User: The target is a YfiR family protein from Sphaerotilaceae: MGLSAPRLTPRRPPRGWALLCAQLLAMAAASAQPLPPEELKAQIVFRSLLFVEWPGTALPQGQALQLCLADEGPLATALEGLAGRRVNGHALELRRVRGEQLGGCHVALVGAGFDAPRAAVADKPVLLVTEAPAMLSLGAMLSLQIEDGRVVFDIGLESARRAGLEISTKLLRLARYVRKA

The starting design is a 75-residue minibinder: MEELKRELRRRAKEVLKEIREEFGEEAERIGKESAEEAIEEHPEEFEEMLEAAEGMSPAYKFNFLLVFLFFPLLQ

The predicted pose of the binder on its target:
Amino acid sequence: MGLSAPRLTPRRPPRGWALLCAQLLAMAAASAQPLPPEELKAQIVFRSLLFVEWPGTALPQGQALQLCLADEGPLATALEGLAGRRVNGHALELRRVRGEQLGGCHVALVGAGFDAPRAAVADKPVLLVTEAPAMLSLGAMLSLQIEDGRVVFDIGLESARRAGLEISTKLLRLARYVRKA
Amino acid sequence: MEELKRELRRRAKEVLKEIREEFGEEAERIGKESAEEAIEEHPEEFEEMLEAAEGMSPAYKFNFLLVFLFFPLLQ
Repeated sequence: MGLSAPRLTPRRPPRGWALLCAQLLAMAAASAQPLPPEELKAQIVFRSLLFVEWPGTALPQGQALQLCLADEGPLATALEGLAGRRVNGHALELRRVRGEQLGGCHVALVGAGFDAPRAAVADKPVLLVTEAPAMLSLGAMLSLQIEDGRVVFDIGLESARRAGLEISTKLLRLARYVRKA
Repeated sequence: MEELKRELRRRAKEVLKEIREEFGEEAERIGKESAEEAIEEHPEEFEEMLEAAEGMSPAYKFNFLLVFLFFPLLQ
């Protein structure tokens, strides 16, 4: 027997009203749980986009920002929940991509074994985001990890620069590690 | 407004001490950079975040500093 929001206050305040309030408070407390790790990572990815600048020809004013999911799993699912949100005046659109062809993407979630030349994005202005630690040395630009229960991220700065992406120093200062080469 | 920012810097130092003691100097550095930015740009939102994180674990406080710092900017 679940509590229902349509009866916010009882018409008569009997002893049962106190029990209803206790149940509502318990439900509210349960819904205030900390975010799961992948939801935290998705929020960090989403918010970090404020600090990334694409060449104007790649992301003109008014164009949707294409976040492509070339990897699967809980982070990809969490990112899909952000569809329709906005960043810097661009609506966020999410696409699952097969075959690693990432033309038209502005951000791509990629996994282990990703190959930028095969995906036709070598030196293209696509922000390569990953959870696979090895990918940072292989061209990933934003790598999200869990360290001692904390979400942390590392930045592949040279890879981003080679792709024509500008990353604000504000984001760099929040990174655990910045790979400059 | 400057009085609020001074108060928030003092409260942030206490949170950052907890983070340092639990996770070390690198985690403290990251949290400090996040807190300094939030206090300067969004002091009233930072105050709300500190109150929401009251009584939470150091890991939660660190993630709160990192995640909720930018929440109003992307709404």

What is the site like?

Model: The target's helices present hydrophobic L40, I44, F51 and L174 alongside positively charged R47, K170 and R173. A loop and strand spanning D148 to F153 also contribute. All structures and binding effects here are computed rather than measured, so they may be mistaken. The starting design, our first reference, has no reliably predicted pose.

User: Would F23E/I30F be worth keeping for binding?

Model: No, predicted binding declines. Binder helix 1 trades an aromatic ring for a negative charge, and helix 2 gains a ring. Neither design can be placed confidently, so contacts cannot explain this trial.

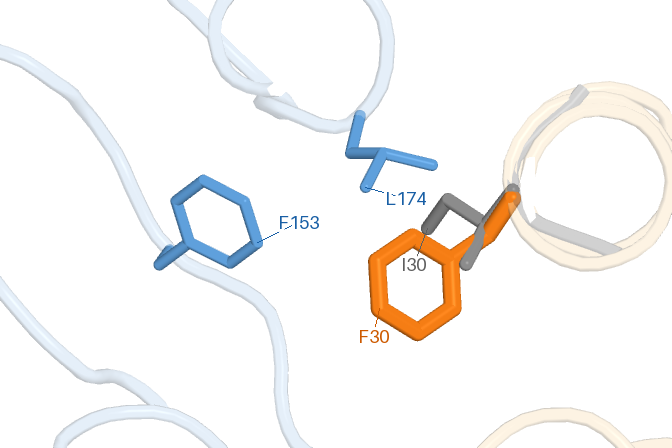
I30F near target F153 and L174, with the old binder overlaid on the new pose, the old side chain gray, the new orange and target residues blue. These views use one predicted model apiece and draw its polar contacts as dashes; some don't hold up in repeat predictions, and the text doesn't count them.

User: How is binding affected by F70L/P72V?

Model: Very positively, by prediction, and this becomes the reference. A defined pose appears, with L70 in binder helix 4 nestled against target I44, R47, F51 and L174. Binder V72 makes no lasting contact. Leucine may fit better, and removing proline may steady the helix, but the trial cannot separate these effects.

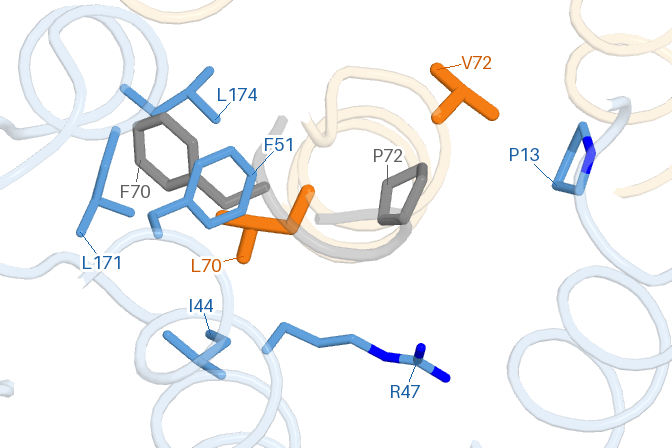
F70L/P72V with target I44, R47, F51 and L174.

User: Is E45R/E48A better, worse or the same as the reference?

Model: Far worse in predicted binding. In the reference, both helix 3 glutamates touch target W17, and binder E48 forms a salt bridge with target R15. The variant has no dependable pose. Losing negative charge near that arginine could matter, though neither mutation is isolated.

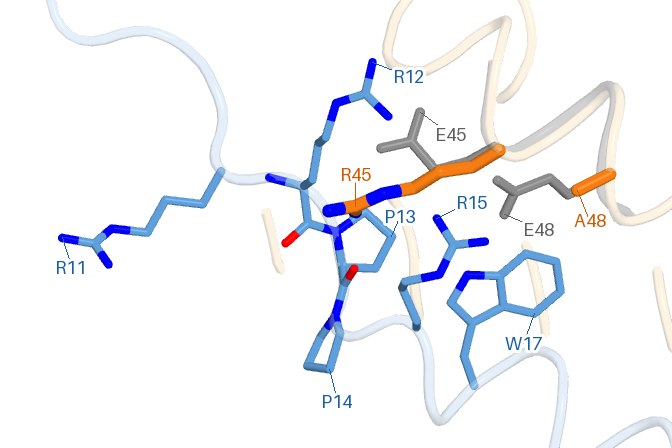
E45R/E48A overlaid on the reference pose, near target R15 and W17.

User: Does E45K retain, exceed or fall short of the reference's binding?

Model: It is predicted to fall far short. Lysine loses the glutamate's contact with target W17, and the binder shifts. Its E37 loses a salt bridge to target R173 and its F62 leaves target V152, although new contacts form elsewhere. The charge reversal may disfavor the earlier arrangement.

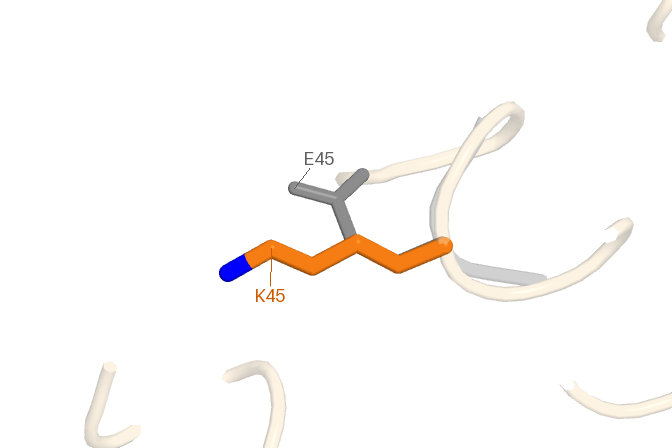
E45K with the old binder overlaid on the new pose and no target residue close enough to draw.

User: How does F23H/E45M alter recognition of the target?

Model: Modelled recognition worsens sharply. Binder H23 keeps the phenylalanine's contacts with target D148 and R150 and adds hydrogen bonds to both. Binder M45 reaches target C21 as well as W17, while binder F64 and F68 lose those respective partners. The contacts don't clearly explain the decline or single out either mutation.

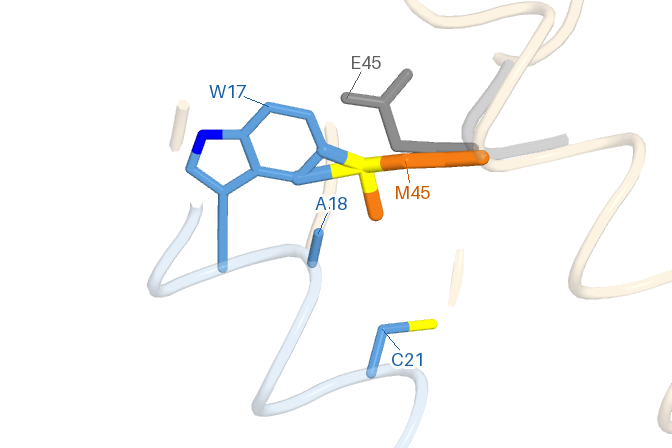
E45M near target W17, A18 and C21, with the old binder overlaid on the new pose.

User: Would N63I be worth adopting?

Model: No, expected binding drops steeply. N63, in binder helix 4, rests against target L40 and R150 and hydrogen-bonds to the backbone of G149 and V151. Isoleucine's side chain cannot make those bonds, which may be why no reliable pose remains.

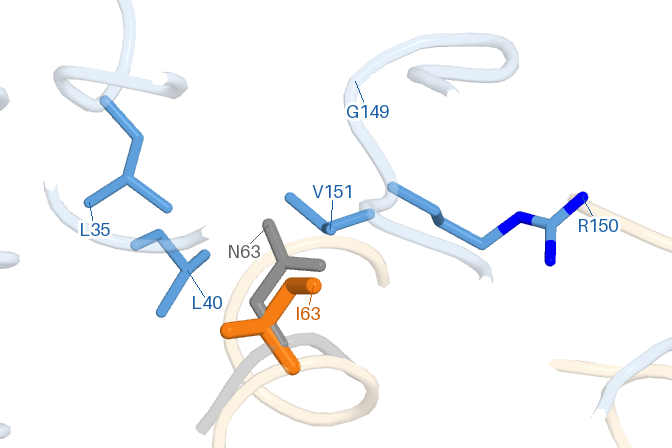
N63I overlaid on the reference pose, with target L40, G149, R150 and V151.

User: What does F71D do to binding?

Model: It improves predicted binding and is carried forward. The phenylalanine in binder helix 4 lies against target W17 and R47. Aspartate gives up W17 but keeps R47 and forms a salt bridge with it, suggesting that a complementary charge suits this spot better than a ring.

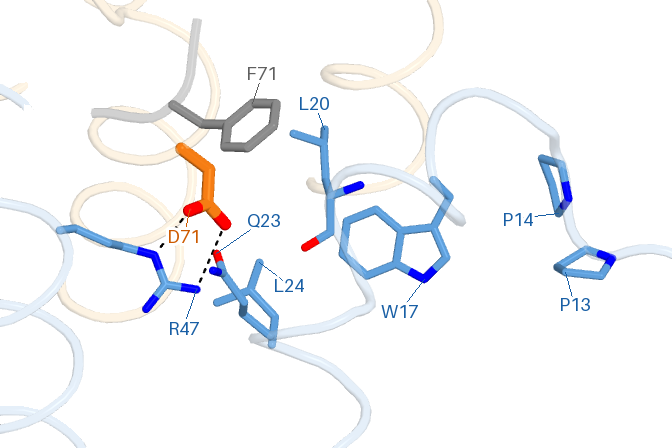
F71D with target W17, L20, L24 and R47.

User: Is F23V better than this reference, worse or the same?

Model: Much worse, according to the prediction. Binder F23 spans target D148 and R150, whereas valine reaches only R150. The short, branched side chain probably covers too little of this surface, even with binder A27 now touching target R150.

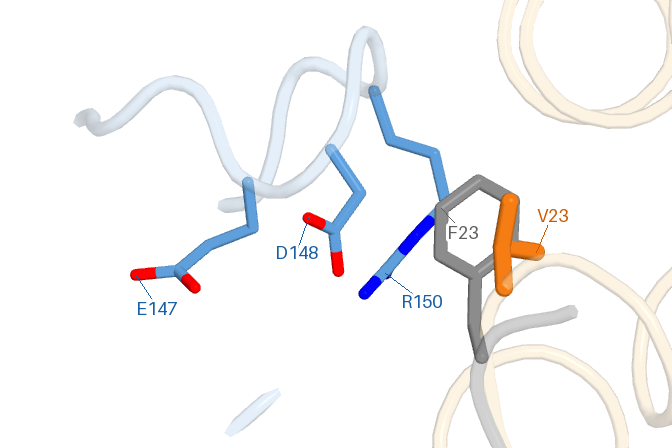
F23V with target E147, D148 and R150.

User: Does N63L match, exceed or fall short of the reference?

Model: Its computed binding falls far short. As with isoleucine, the pose becomes uncertain. Both hydrophobic replacements lack the amide that bonds to the backbone of target G149 and V151, supporting the inference that these bonds anchor the binder.

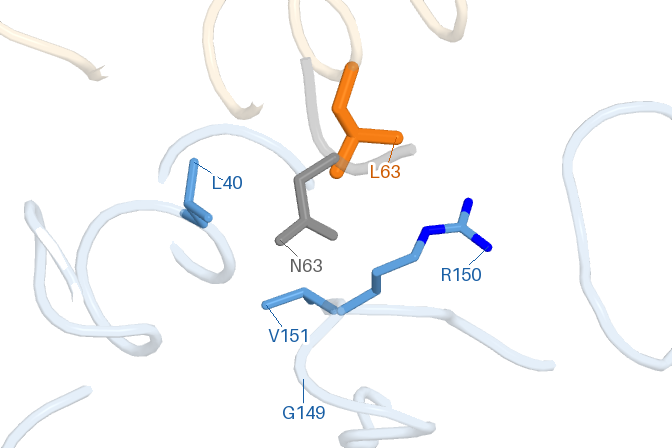
N63L with target L40, G149, R150 and V151.

User: How does L69F change recognition?

Model: Predicted recognition becomes much poorer. Either side chain in binder helix 4 touches target L174, and binder L73 even gains contacts with target F51 and K170. The ring may fit awkwardly, but the contacts alone don't account for the loss.

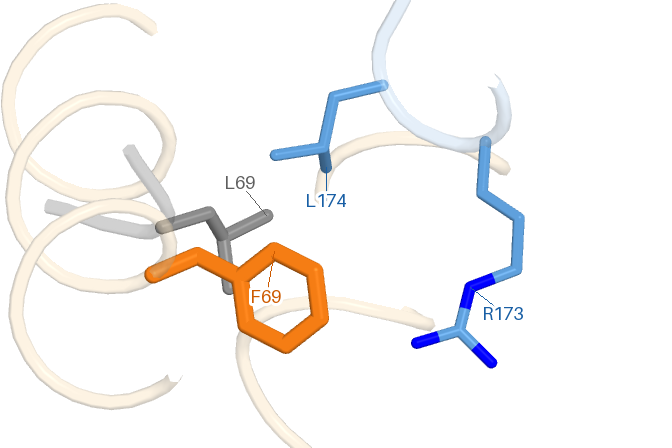
L69F with target R173 and L174.

User: If F64Y/V67Q were adopted, would it be worth keeping?

Model: No, modelled binding declines. In the reference, both helix 4 residues touch target L24, and V67 also meets target R47. The pose shifts: binder Y64 hydrogen-bonds to the backbone of target A32 and lies against Q33 and P34, while binder Q67 meets target L35 and L40. The more polar pair may favor a poorer placement, with neither mutation separately accountable.

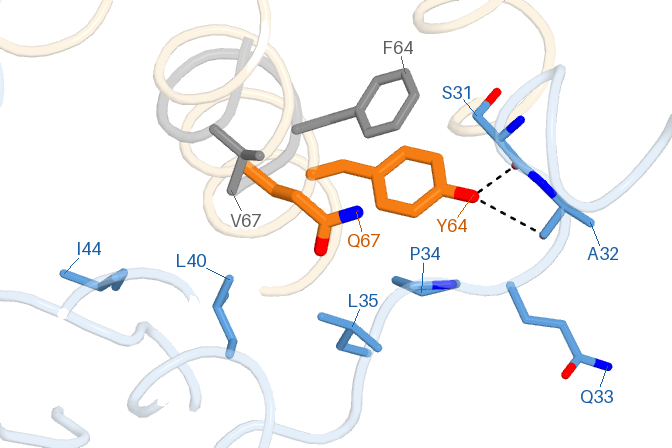
F64Y/V67Q with target A32, Q33, P34, L35 and L40.

User: How is binding affected by F23L/E44G?

Model: Negatively, in the prediction. Leucine only grazes target D148 and R150, where phenylalanine sits closely, and binder E33 loses its salt bridge to target R173. Binder position 44 has no stable contact either way, though glycine could loosen helix 3. Either mutation might contribute.

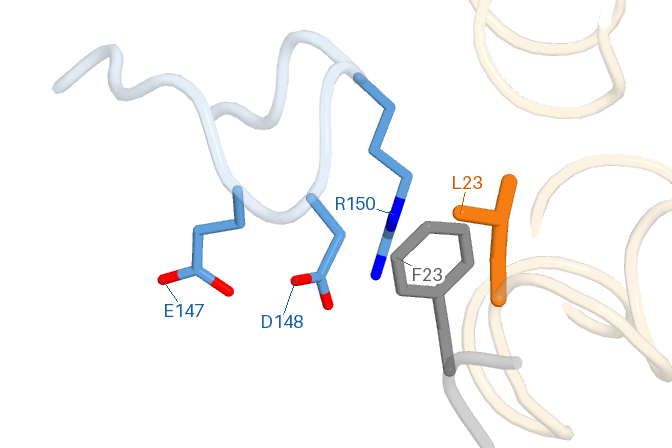
F23L with target E147, D148 and R150.

User: Is L74G better, worse or the same for binding?

Model: Better, as computed, and it becomes the reference. The leucine near the end of binder helix 4 leans on target L50 and F51, which glycine hardly reaches. Meanwhile, binder E33, F62 and L66 gain packing against target R173, V152 and I44, respectively. Removing bulk here may let the rest of the interface settle.

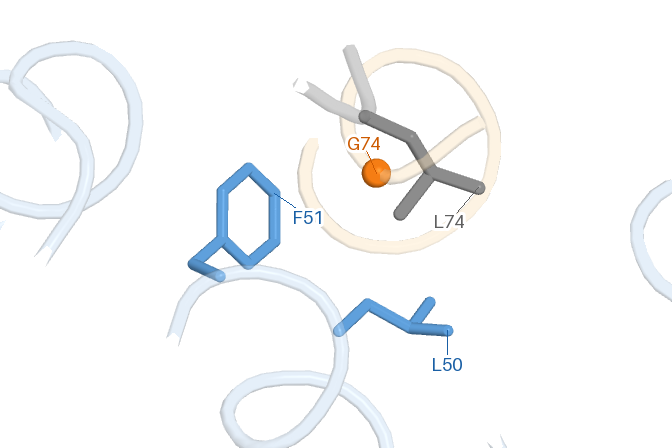
L74G with target L50 and F51.

User: Does L70V retain, exceed or fall short of that binding?

Model: It is expected to fall far short. Binder L70 reaches target I44, R47, F51 and L174, whereas the valine variant has no convincing pose. Valine is shorter and less suited to helices, so it probably fills this patch poorly.

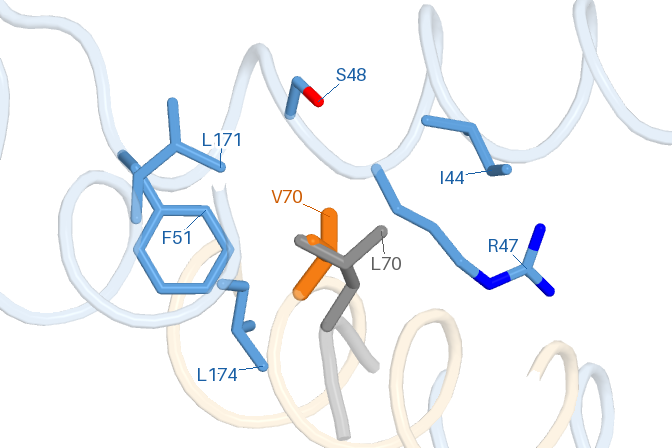
L70V overlaid on the reference pose, with target I44, R47, F51 and L174.

User: How does F64L alter recognition?

Model: Predicted recognition is essentially unchanged, so the reference stays. Neither side chain at this helix 4 position holds a steady target contact, which may explain the tolerance. Elsewhere, gains accompany losses: binder E26 forms a salt bridge with target R150, for example, while binder F62 leaves target V152.

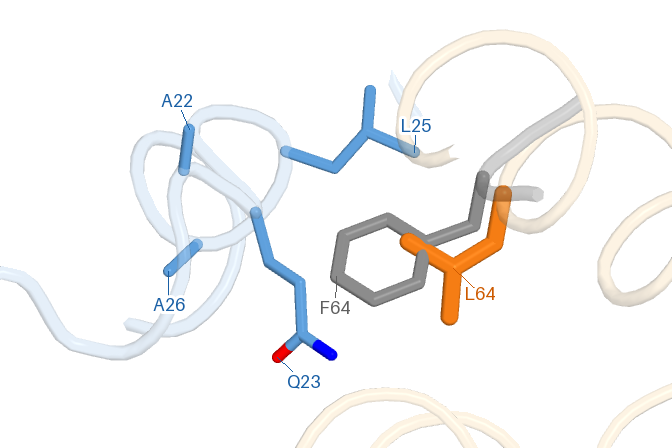
F64L with target A22, Q23, L25 and A26.

User: Which design ranks highest overall?

Model: The one carrying F70L/F71D/P72V/L74G, which has a confident modelled interface and far better predicted binding than the start: MEELKRELRRRAKEVLKEIREEFGEEAERIGKESAEEAIEEHPEEFEEMLEAAEGMSPAYKFNFLLVFLLDVLGQ

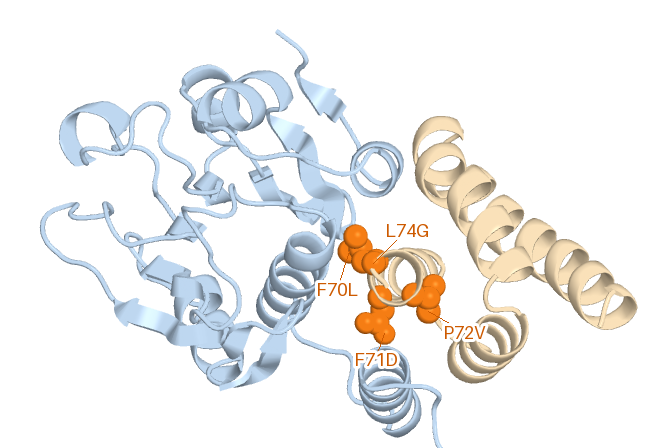
The final complex, with the target pale blue, the binder pale orange and F70L/F71D/P72V/L74G marked by orange spheres.

User: What does this target want from a binder?

Model: The predictions favor an interface built around binder helix 4: leucine at 70 for the patch around target I44, F51 and L174, asparagine at 63 for the backbone of target G149 and V151, and aspartate at 71 opposite target R47. Binder L66, V67, L69 and L73 add hydrophobic packing. Beyond that helix, binder F23 covers target D148 and R150, while acidic binder E33 and E37 pair with target R173, and E37 also with K170, although neither glutamate is varied here.

The predictions also favor glycine over leucine at binder position 74 and tolerate leucine at 64. They argue against hydrophobic replacements at 63, valine at 23 or 70, phenylalanine at 69 and lysine at 45.